The surface this nanobody covers has a short helix on one side and a few strands and loops on the other, with exposed nonpolar side chains flanked by charged ones. It belongs to a quercetin dioxygenase-like cupin family protein from Burkholderiaceae. All structures and binding outcomes here come from a structure prediction model, and none has been measured.

The target sequence: MKSHFLDDETITDNAIHIPAIGLDLKVYIEPTATQGRATLIETYDAPGFGPPIHRHENETEVFHVLQGRYLFEVNGERKVVQAGETLTALVGTTHRFVNIDDETSRMLVLISPGFDATCFFSQLRDVMADGIPDPVTLARLGAKWHIEFLGPPLKVEQ

The starting nanobody, numbered sequentially rather than by an antibody scheme: EVQLVESGGRLVRTGGSLRLSCAASGFLGNIIWTGWFRQAPGKEREVVAAIYIVTRETWHADFVKGRFTISRDNAKNTVYLQMNSLKPEDTAVYYCAAGKRTPGGTVELYWGQGTQVTVSS

Folding the sequences together gives this model.
């Protein structure tokens, strides 16, 4: 009889490192563990770093900050989200964020429906091996994953 | 449709400067970025620089950083490439390009006809 409780065997913590956007992440729950309904990751974001502006054609993302502070830009509107706070980027919402602390910030990201984050972020790592790539390279990766890349990472002036 | 017309390509000496222009016309809605590509003889077309329309933030290839600067005049729907400290390796046909969002969420590329830049020794 299989348990309906999640255990260490169903949770993966394989790390993926993407220096160009200051990102380390762990994929805790793959889509197969939720019958395609959800994916859970944790991000470790370096000070002053974050992803390019993007939107998911098919997924909603819920960001729960565990440590530090982020500046989020969602559909052009900016908001600071700190430890204990939660922000939702509904499907089709354009967003980016940047760590505005002087140390690593951390958050959980729930992605619904399930998204093959391990494969996607491994491919993103490869295209970002030499830094933020040109818009054509980002668009080609995005088309494969139904993600629109719409602009560069957010820069916070010091 | 989007139409892109480049101008300003010519022969210049090593160390010289040149400014390319790209005027955009037609249906310009949903353009995400405009930019410049180049194709040297016997080589593949490569991205030189781009500017995102909404944020006006720029991207430059490493091989041109510090020498080339992309900019845009929103009122004229014109993008420029200021090229300084030119080298013979910069000799190429320079193409203006735009990435336009489609209703299906993909990005279509639109191209100009190209303008020749030649840098002599």
């Amino acid at each position: 009889m299989k348990s309906h409780f999640l255990d260490d065997e169903t949770i993966t913590d394989n790390a993926i490192h993407i220096p160009a956007i200051g990102l380390d992440l762990k994929v805790y729950i793959e889509p197969t563990a939720t019958q395609g309904r959800a994916t859970l990751i944790e991000t470790y974001d370096a000070p002053g770093f974050g992803p390019p502006i993007h939107r998911h054609e098919n997924e909603t993302e819920v960001f729960h900050v565990l440590q530090g502070r982020y500046l989020f830009e969602v559909n052009g509107e900016r908001k600071v989200v700190q430890a204990g706070e939660t922000l939702t980027a509904l499907v089709g919402t354009t967003h980016r964020f940047v760590n505005i602390d002087d140390e690593t910030s951390r958050m959980l990201v729930l992605i619904s429906p399930g998204f093959d984050a391990t494969c996607f972020f491994s491919q993103l790592r490869d295209v970002m091996a030499d830094g933020i790539p040109d818009p054509v390279t980002l668009a080609r990766l995005g088309a494969k994953w139904h993600i629109e890349f719409l602009g560069p990472p957010l820069k916070v002036e010091q | 449709e989007v139409q892109l017309v480049e101008s300003g390509g010519r022969l210049v000496r090593t160390g010289g400067s040149l400014r390319l222009s790209c005027a955009a016309s037609g249906f310009l809605g949903n353009i995400i970025w405009t930019g410049w590509f180049r194709q040297a003889p016997g080589k593949e077309r490569e991205v030189v620089a781009a500017i995102y329309i909404v944020t006006r933030e720029t991207w430059h290839a490493d091989f041109v950083k510090g020498r080339f600067t992309i900019s845009r005049d929103n009122a004229k729907n014109t993008v420029y490439l200021q090229m300084n400290s030119l080298k013979p390796e910069d000799t190429a046909v320079y193409y203006c390009a735009a990435g336009k969002r489609t209703p299906g969420g993909t990005v279509e590329l639109y191209w100009g006809q190209g303008t020749q830049v030649t840098v002599s020794s």

At the start of the target's helix, Pro135 and Val136 sit among the binder's Trp33, Phe37, Ala50, Tyr52 and Leu109. The binder's second binding loop, CDR2, also covers target residues Leu150 to Pro152, while CDR3 reaches the target's Ala139 and Glu148. Both chains happen to have a Glu57. Each trial makes one or two replacements in the best design so far, called the parent.

Trial 1 changes the binder's Glu57 to Phe and Trp59 to Tyr, both in CDR2. The glutamate forms a salt bridge with target Arg96 and rests on Pro152, while the tryptophan lies against Pro133 and Asp134 and hydrogen bonds to the target backbone. The double change seems to hurt predicted binding. The model cannot place the variant reliably, and either replacement could be responsible.

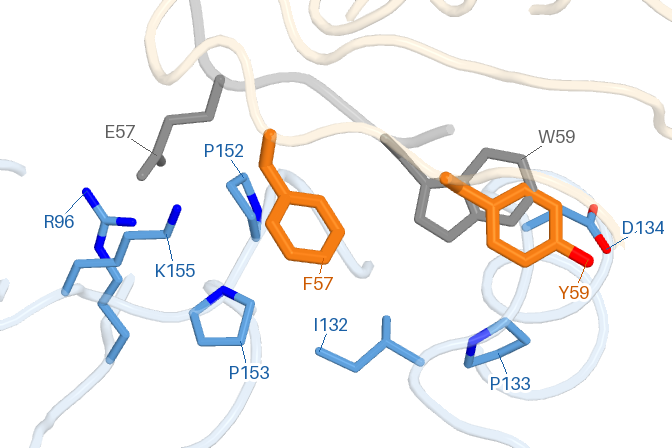
Glu57 to Phe and Trp59 to Tyr, with old side chains in gray, new ones in orange, and target residues including Arg96, Pro133 and Pro152 in blue. In every panel, a dashed line is a polar contact in that particular model; the text follows the consensus of the predictions, so the two can differ.

Trial 2 takes Glu57 to Phe alone, swapping the acid beside target Arg96 for an aromatic ring. Against the target, this variant is predicted to perform worse than the parent. Again no dependable binding position emerges, perhaps because the ring is too bulky for the spot.

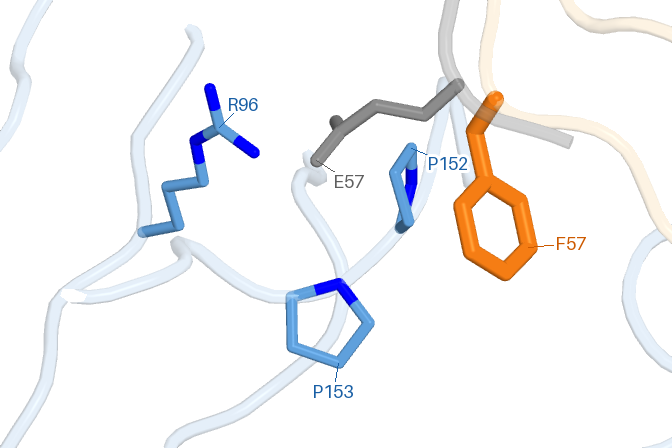
Binder Glu57 to Phe, with target Arg96, Pro152 and Pro153.

Trial 3 changes the same Glu57 to Val, a smaller, branched neighbor for target Arg96 and Pro152. Given this replacement, the model expects diminished binding. With the placement still uncertain, contacts cannot tell us whether lost charge or altered shape is the cause.

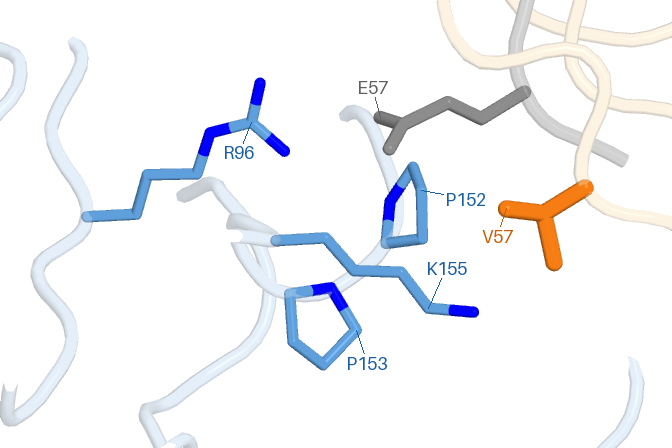
Binder Glu57 to Val, with target Arg96, Pro152, Pro153 and Lys155.

Trial 4 combines Tyr52 to Trp with Trp59 to Lys in CDR2. The tyrosine spans target Pro135 and Leu150 to Pro152, and the tryptophan covers Pro133 and Asp134. Applied to this binder, the pair is predicted to be highly detrimental, and it yields no trustworthy pose. Enlarging one ring while trading another for a flexible charge may spoil the fit, though the effects cannot be separated.

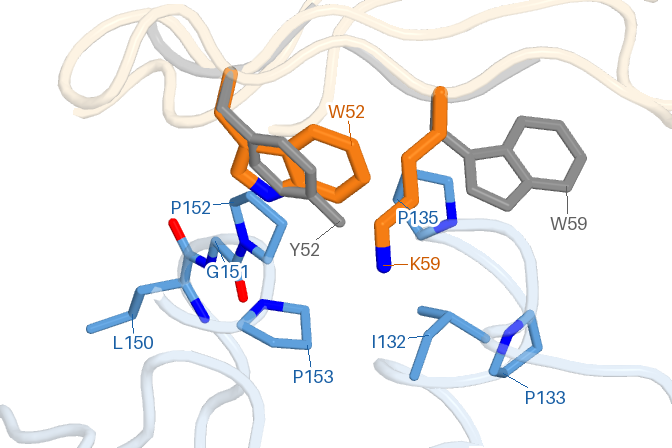
Tyr52 to Trp and Trp59 to Lys, laid onto the parent's pose near target Pro133, Pro135 and Leu150.

Trial 5 changes Trp33 to Phe in CDR1 and Arg101 to Lys in CDR3. The tryptophan sits on target Pro135 and Val136, and the arginine pairs with target Glu148 but lies near the like charge of Arg55. The change seems to help predicted binding greatly, and the variant becomes the parent.

Phe33 keeps both helix contacts, and Lys101 pairs with the target's Glu57. The binder shifts, so that its Ile32 leaves target Leu150 while its Thr55 meets that residue and hydrogen bonds to its backbone. A smaller ring may allow better seating, but this trial alone cannot assign the credit.

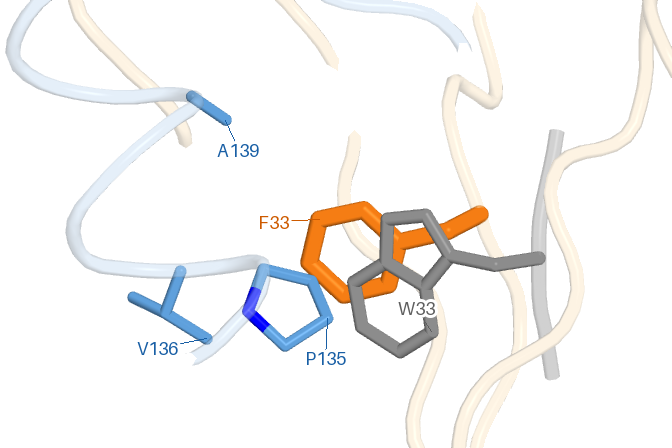
Trp33 to Phe, with target Pro135, Val136 and Ala139.

Trial 6 changes Thr106 to Glu, at a CDR3 position that only grazes target Ala143. The variant is predicted to perform on par with the parent and is not kept. Some contacts shuffle elsewhere, but the glutamate stays just as peripheral, which probably leaves its charge little to do.

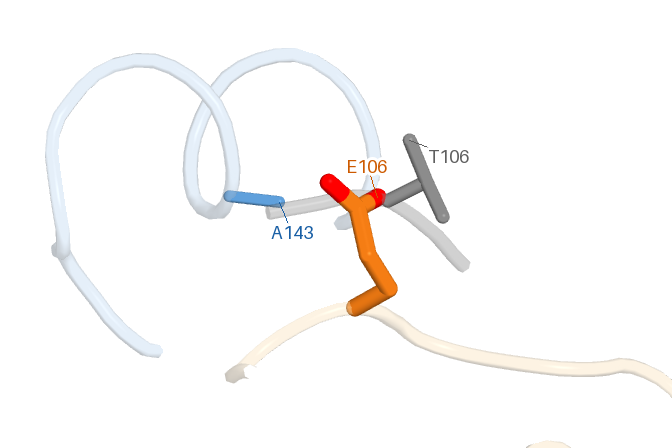
Thr106 to Glu, with target Ala143.

Trial 7 changes the binder's Phe33 to Tyr, adding a hydroxyl to the ring on target Pro135 and Val136. The model expects sharply diminished binding. Tyr33 keeps Pro135 but loses Val136, and binder Thr55 lets go of target Leu150. A hydroxyl is costly to bury without a hydrogen bond partner, a plausible problem on this nonpolar patch.

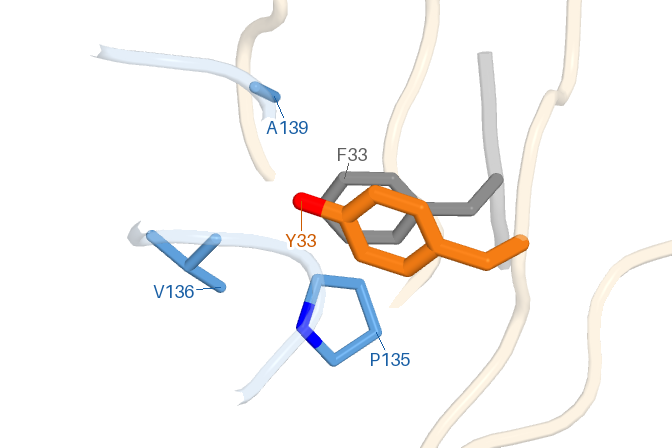
Phe33 to Tyr, with target Pro135, Val136 and Ala139.

Trial 8 changes Thr34 to Ile, at a CDR1 position with no lasting target contact. The replacement is predicted to be strongly beneficial and is carried forward. Ile34 does not engage the target either, and a new contact between binder Glu57 and target Ile53 hardly explains so large a gain. Isoleucine may fill the nanobody's interior better and steady the neighboring Phe33.

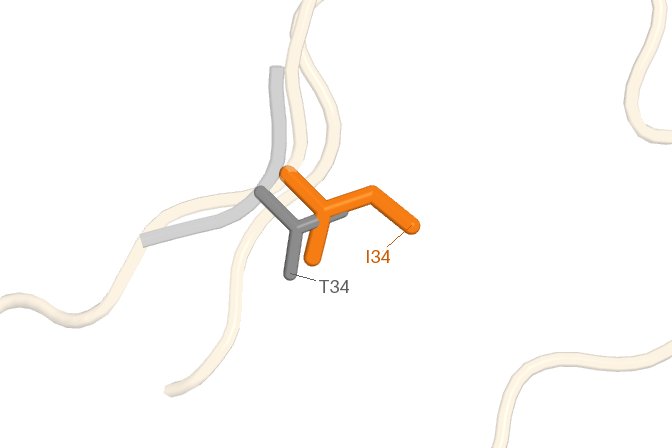
Thr34 to Ile, with no target residue near enough to draw.

Trial 9 changes Lys101 to Asn in CDR3. In the current parent, the lysine forms salt bridges with the target's Glu57 and Glu148. The change seems to hurt in the model. Asparagine touches and hydrogen bonds to Glu148, but the salt bridges are gone, and binder Thr55 loses target Ile53 and Leu150. This acidic pair likely prefers a long, positive partner.

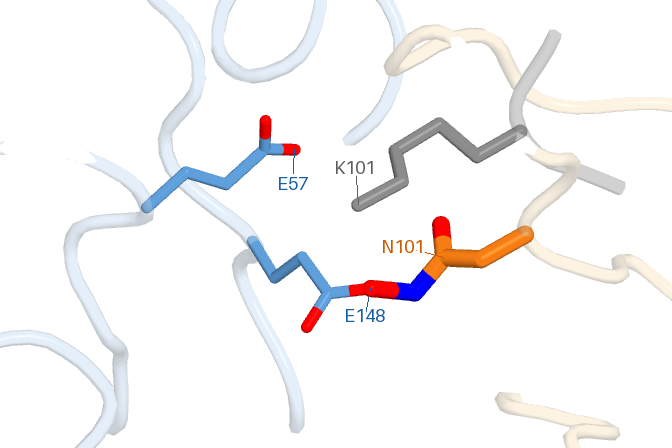
Lys101 to Asn, with the target's Glu57 and Glu148.

Trial 10 changes the binder's Glu57 to Ile. The glutamate now touches target Ile53, Gly151 and Pro152 as well as pairing with Arg96. The variant is predicted to perform worse than the parent. Isoleucine retains only Pro152, suggesting that, like valine and phenylalanine, it is an awkward shape for this site.

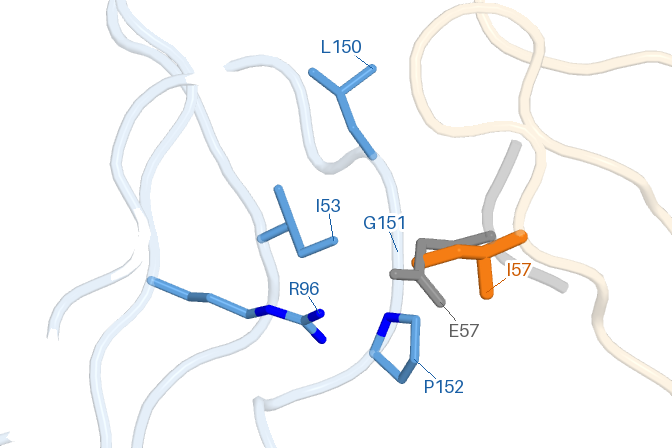
Binder Glu57 to Ile, with target Ile53, Arg96 and Leu150 to Pro152.

Trial 11 changes Gly99 to Val, near the base of CDR3 and without consistent target contact. Given this replacement, the model expects improved binding, making the variant the new parent. Contacts do not explain why: valine adds none, and binder Glu57 slips off target Ile53. Since glycine is unusually flexible, replacing it may help hold the loop in a useful shape.

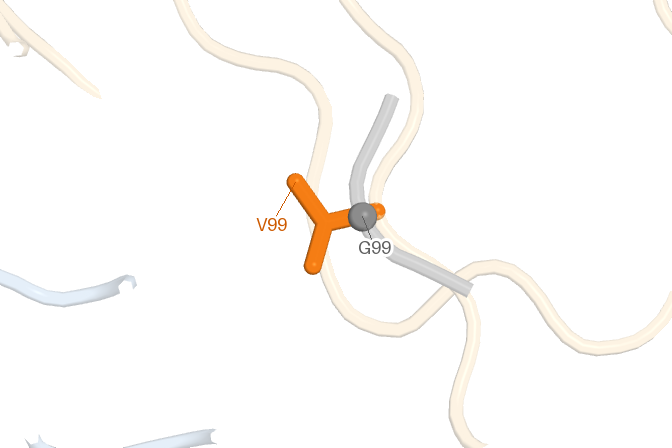
Gly99 to Val, with no target residue near enough to draw.

Trial 12 changes the binder's Glu57 to Ala, trimming the side chain that pairs with target Arg96 and lies on Gly151 and Pro152. This is predicted to be neutral for binding, so the parent stays. Alanine only brushes the target, which implies that the salt bridge is dispensable, at least in this parent. The earlier losses here may owe more to bulky or branched side chains than to the missing charge.

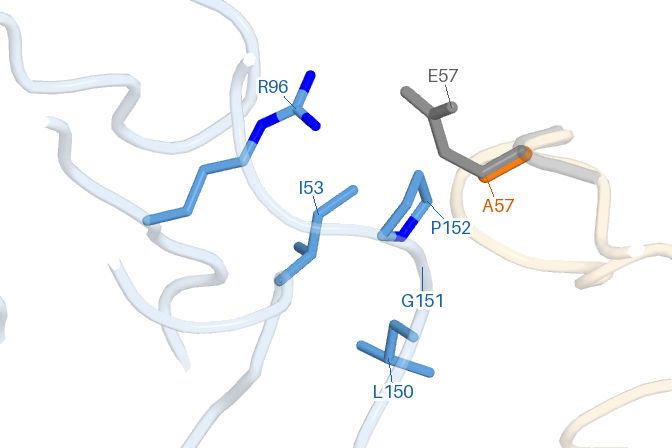
Binder Glu57 to Ala, with target Ile53, Arg96 and Leu150 to Pro152.

Trial 13 pairs Tyr52 to Phe with Glu57 to Gly in CDR2. The tyrosine rests on target Leu150 and Gly151, and the glutamate meets Arg96, Gly151 and Pro152. The variant is predicted to perform far worse than the parent. Phe52 keeps the ring's contacts and adds Pro135, while Gly57 scarcely reaches Pro152. Glycine may loosen the loop, or the tyrosine hydroxyl may matter, but neither replacement is tested alone.

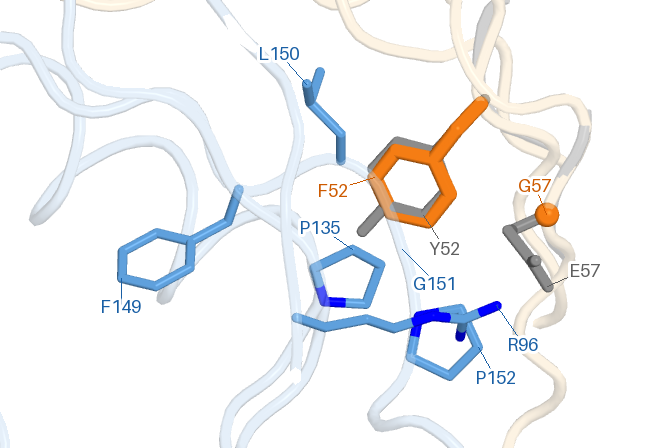
Tyr52 to Phe and Glu57 to Gly, with target Arg96, Pro135 and Phe149 to Pro152.

Trial 14 changes the binder's Lys101 to Arg, restoring the starting residue. The lysine bridges the target's Glu57 and Glu148 and leans on Ala143. The change seems to do nothing to predicted binding, and lysine stays. Arginine keeps target Glu57 and Ala143, and trades Glu148 for His146 and a hydrogen bond to the Ile147 backbone. Either positive residue appears to serve, hinting that Phe33 drives the gain in trial 5, although the parent has changed since.

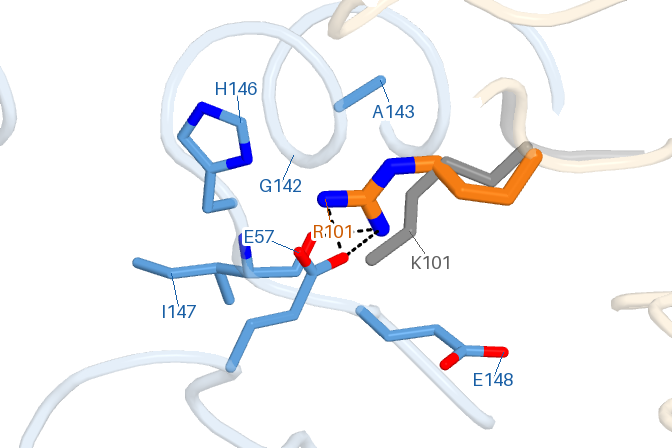
Lys101 to Arg, with the target's Glu57, Ala143 and His146 to Glu148.

Trial 15 changes Val54 to Gln, where CDR2 just skims target Arg55. The model expects essentially unaltered binding, and the parent stands. Glutamine does hydrogen bond to Arg55, but at the rim of an interface such a bond may merely replace one with water.

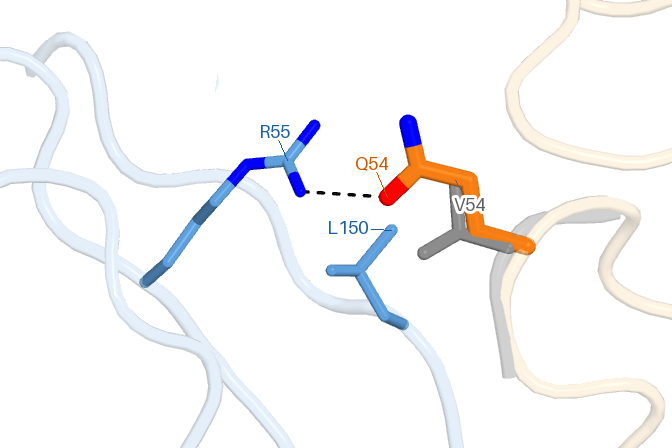
Val54 to Gln, with target Arg55 and Leu150.

Trial 16 combines Thr55 to Leu with Trp59 to Phe in CDR2. The threonine touches target Ile53 and Leu150 and hydrogen bonds to the latter's backbone, while the tryptophan covers Asp134 and Pro135. Together the replacements are predicted to be detrimental. Leu55 keeps the packing and adds target Thr94, but its side chain cannot make the hydrogen bond, one possible cause. Phe59 holds only Pro135, which loses its contact with binder Ala50.

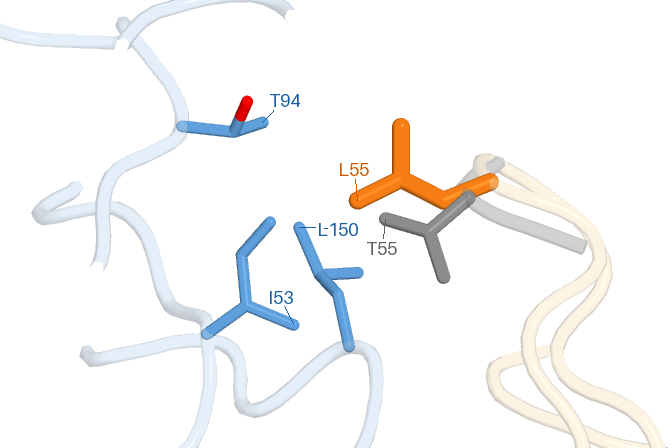
Thr55 to Leu, with target Ile53, Thr94 and Leu150.

Trial 17 makes Trp59 to Phe alone, shrinking the binder's ring over target Asp134 and Pro135. The variant is predicted to perform on par with the parent and is not adopted. The same contacts disappear around Phe59 and Ala50, at no evident cost. That points to Thr55 to Leu, and probably its lost hydrogen bond, as the liability in trial 16.

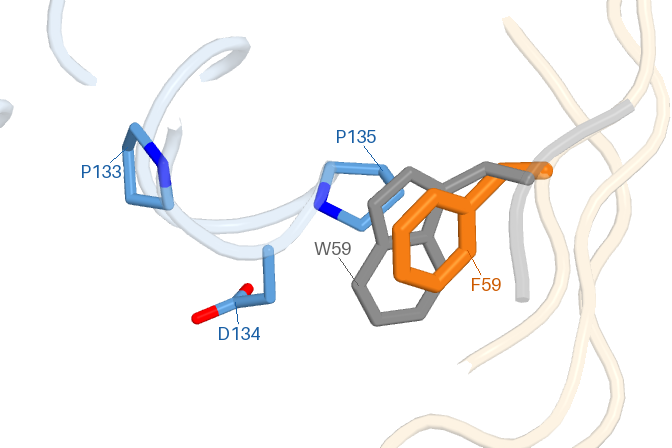
Trp59 to Phe, with target Pro133, Asp134 and Pro135.

The best design is the one from trial 11, carrying Trp33 to Phe, Thr34 to Ile, Gly99 to Val and Arg101 to Lys. It is predicted to bind far better than the starting nanobody, with a confidently modelled interface.

Its sequence: EVQLVESGGRLVRTGGSLRLSCAASGFLGNIIFIGWFRQAPGKEREVVAAIYIVTRETWHADFVKGRFTISRDNAKNTVYLQMNSLKPEDTAVYYCAAVKKTPGGTVELYWGQGTQVTVSS

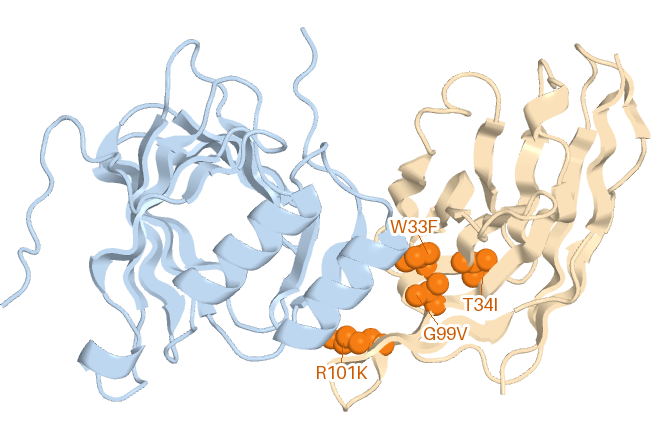
The final complex, with the target in pale blue, the binder in pale orange, and side chains that differ from the start as orange spheres.

The predictions favor a binder that gives target Pro135 and Val136 a nonpolar cradle, with phenylalanine at binder position 33 alongside Phe37, Val47, Ala50 and either tryptophan or phenylalanine at 59. Around target Leu150, they favor keeping the binder's Tyr52 and a threonine at 55 that can hydrogen bond to the backbone. The acidic patch of target Glu57 and Glu148 calls for lysine or arginine at binder position 101. Away from the contact surface, isoleucine at 34 and valine at 99 are preferred, perhaps as support for the loops.

On the binder, the predictions argue against tyrosine at 33, asparagine at 101, probably leucine at 55, and bulky or branched nonpolar residues at 57, where glutamate or alanine will do. They also disfavor Trp52 with Lys59 and Phe52 with Gly57, each judged only as a pair. Glutamine at 54 and glutamate at 106, both on the rim, bring no expected gain.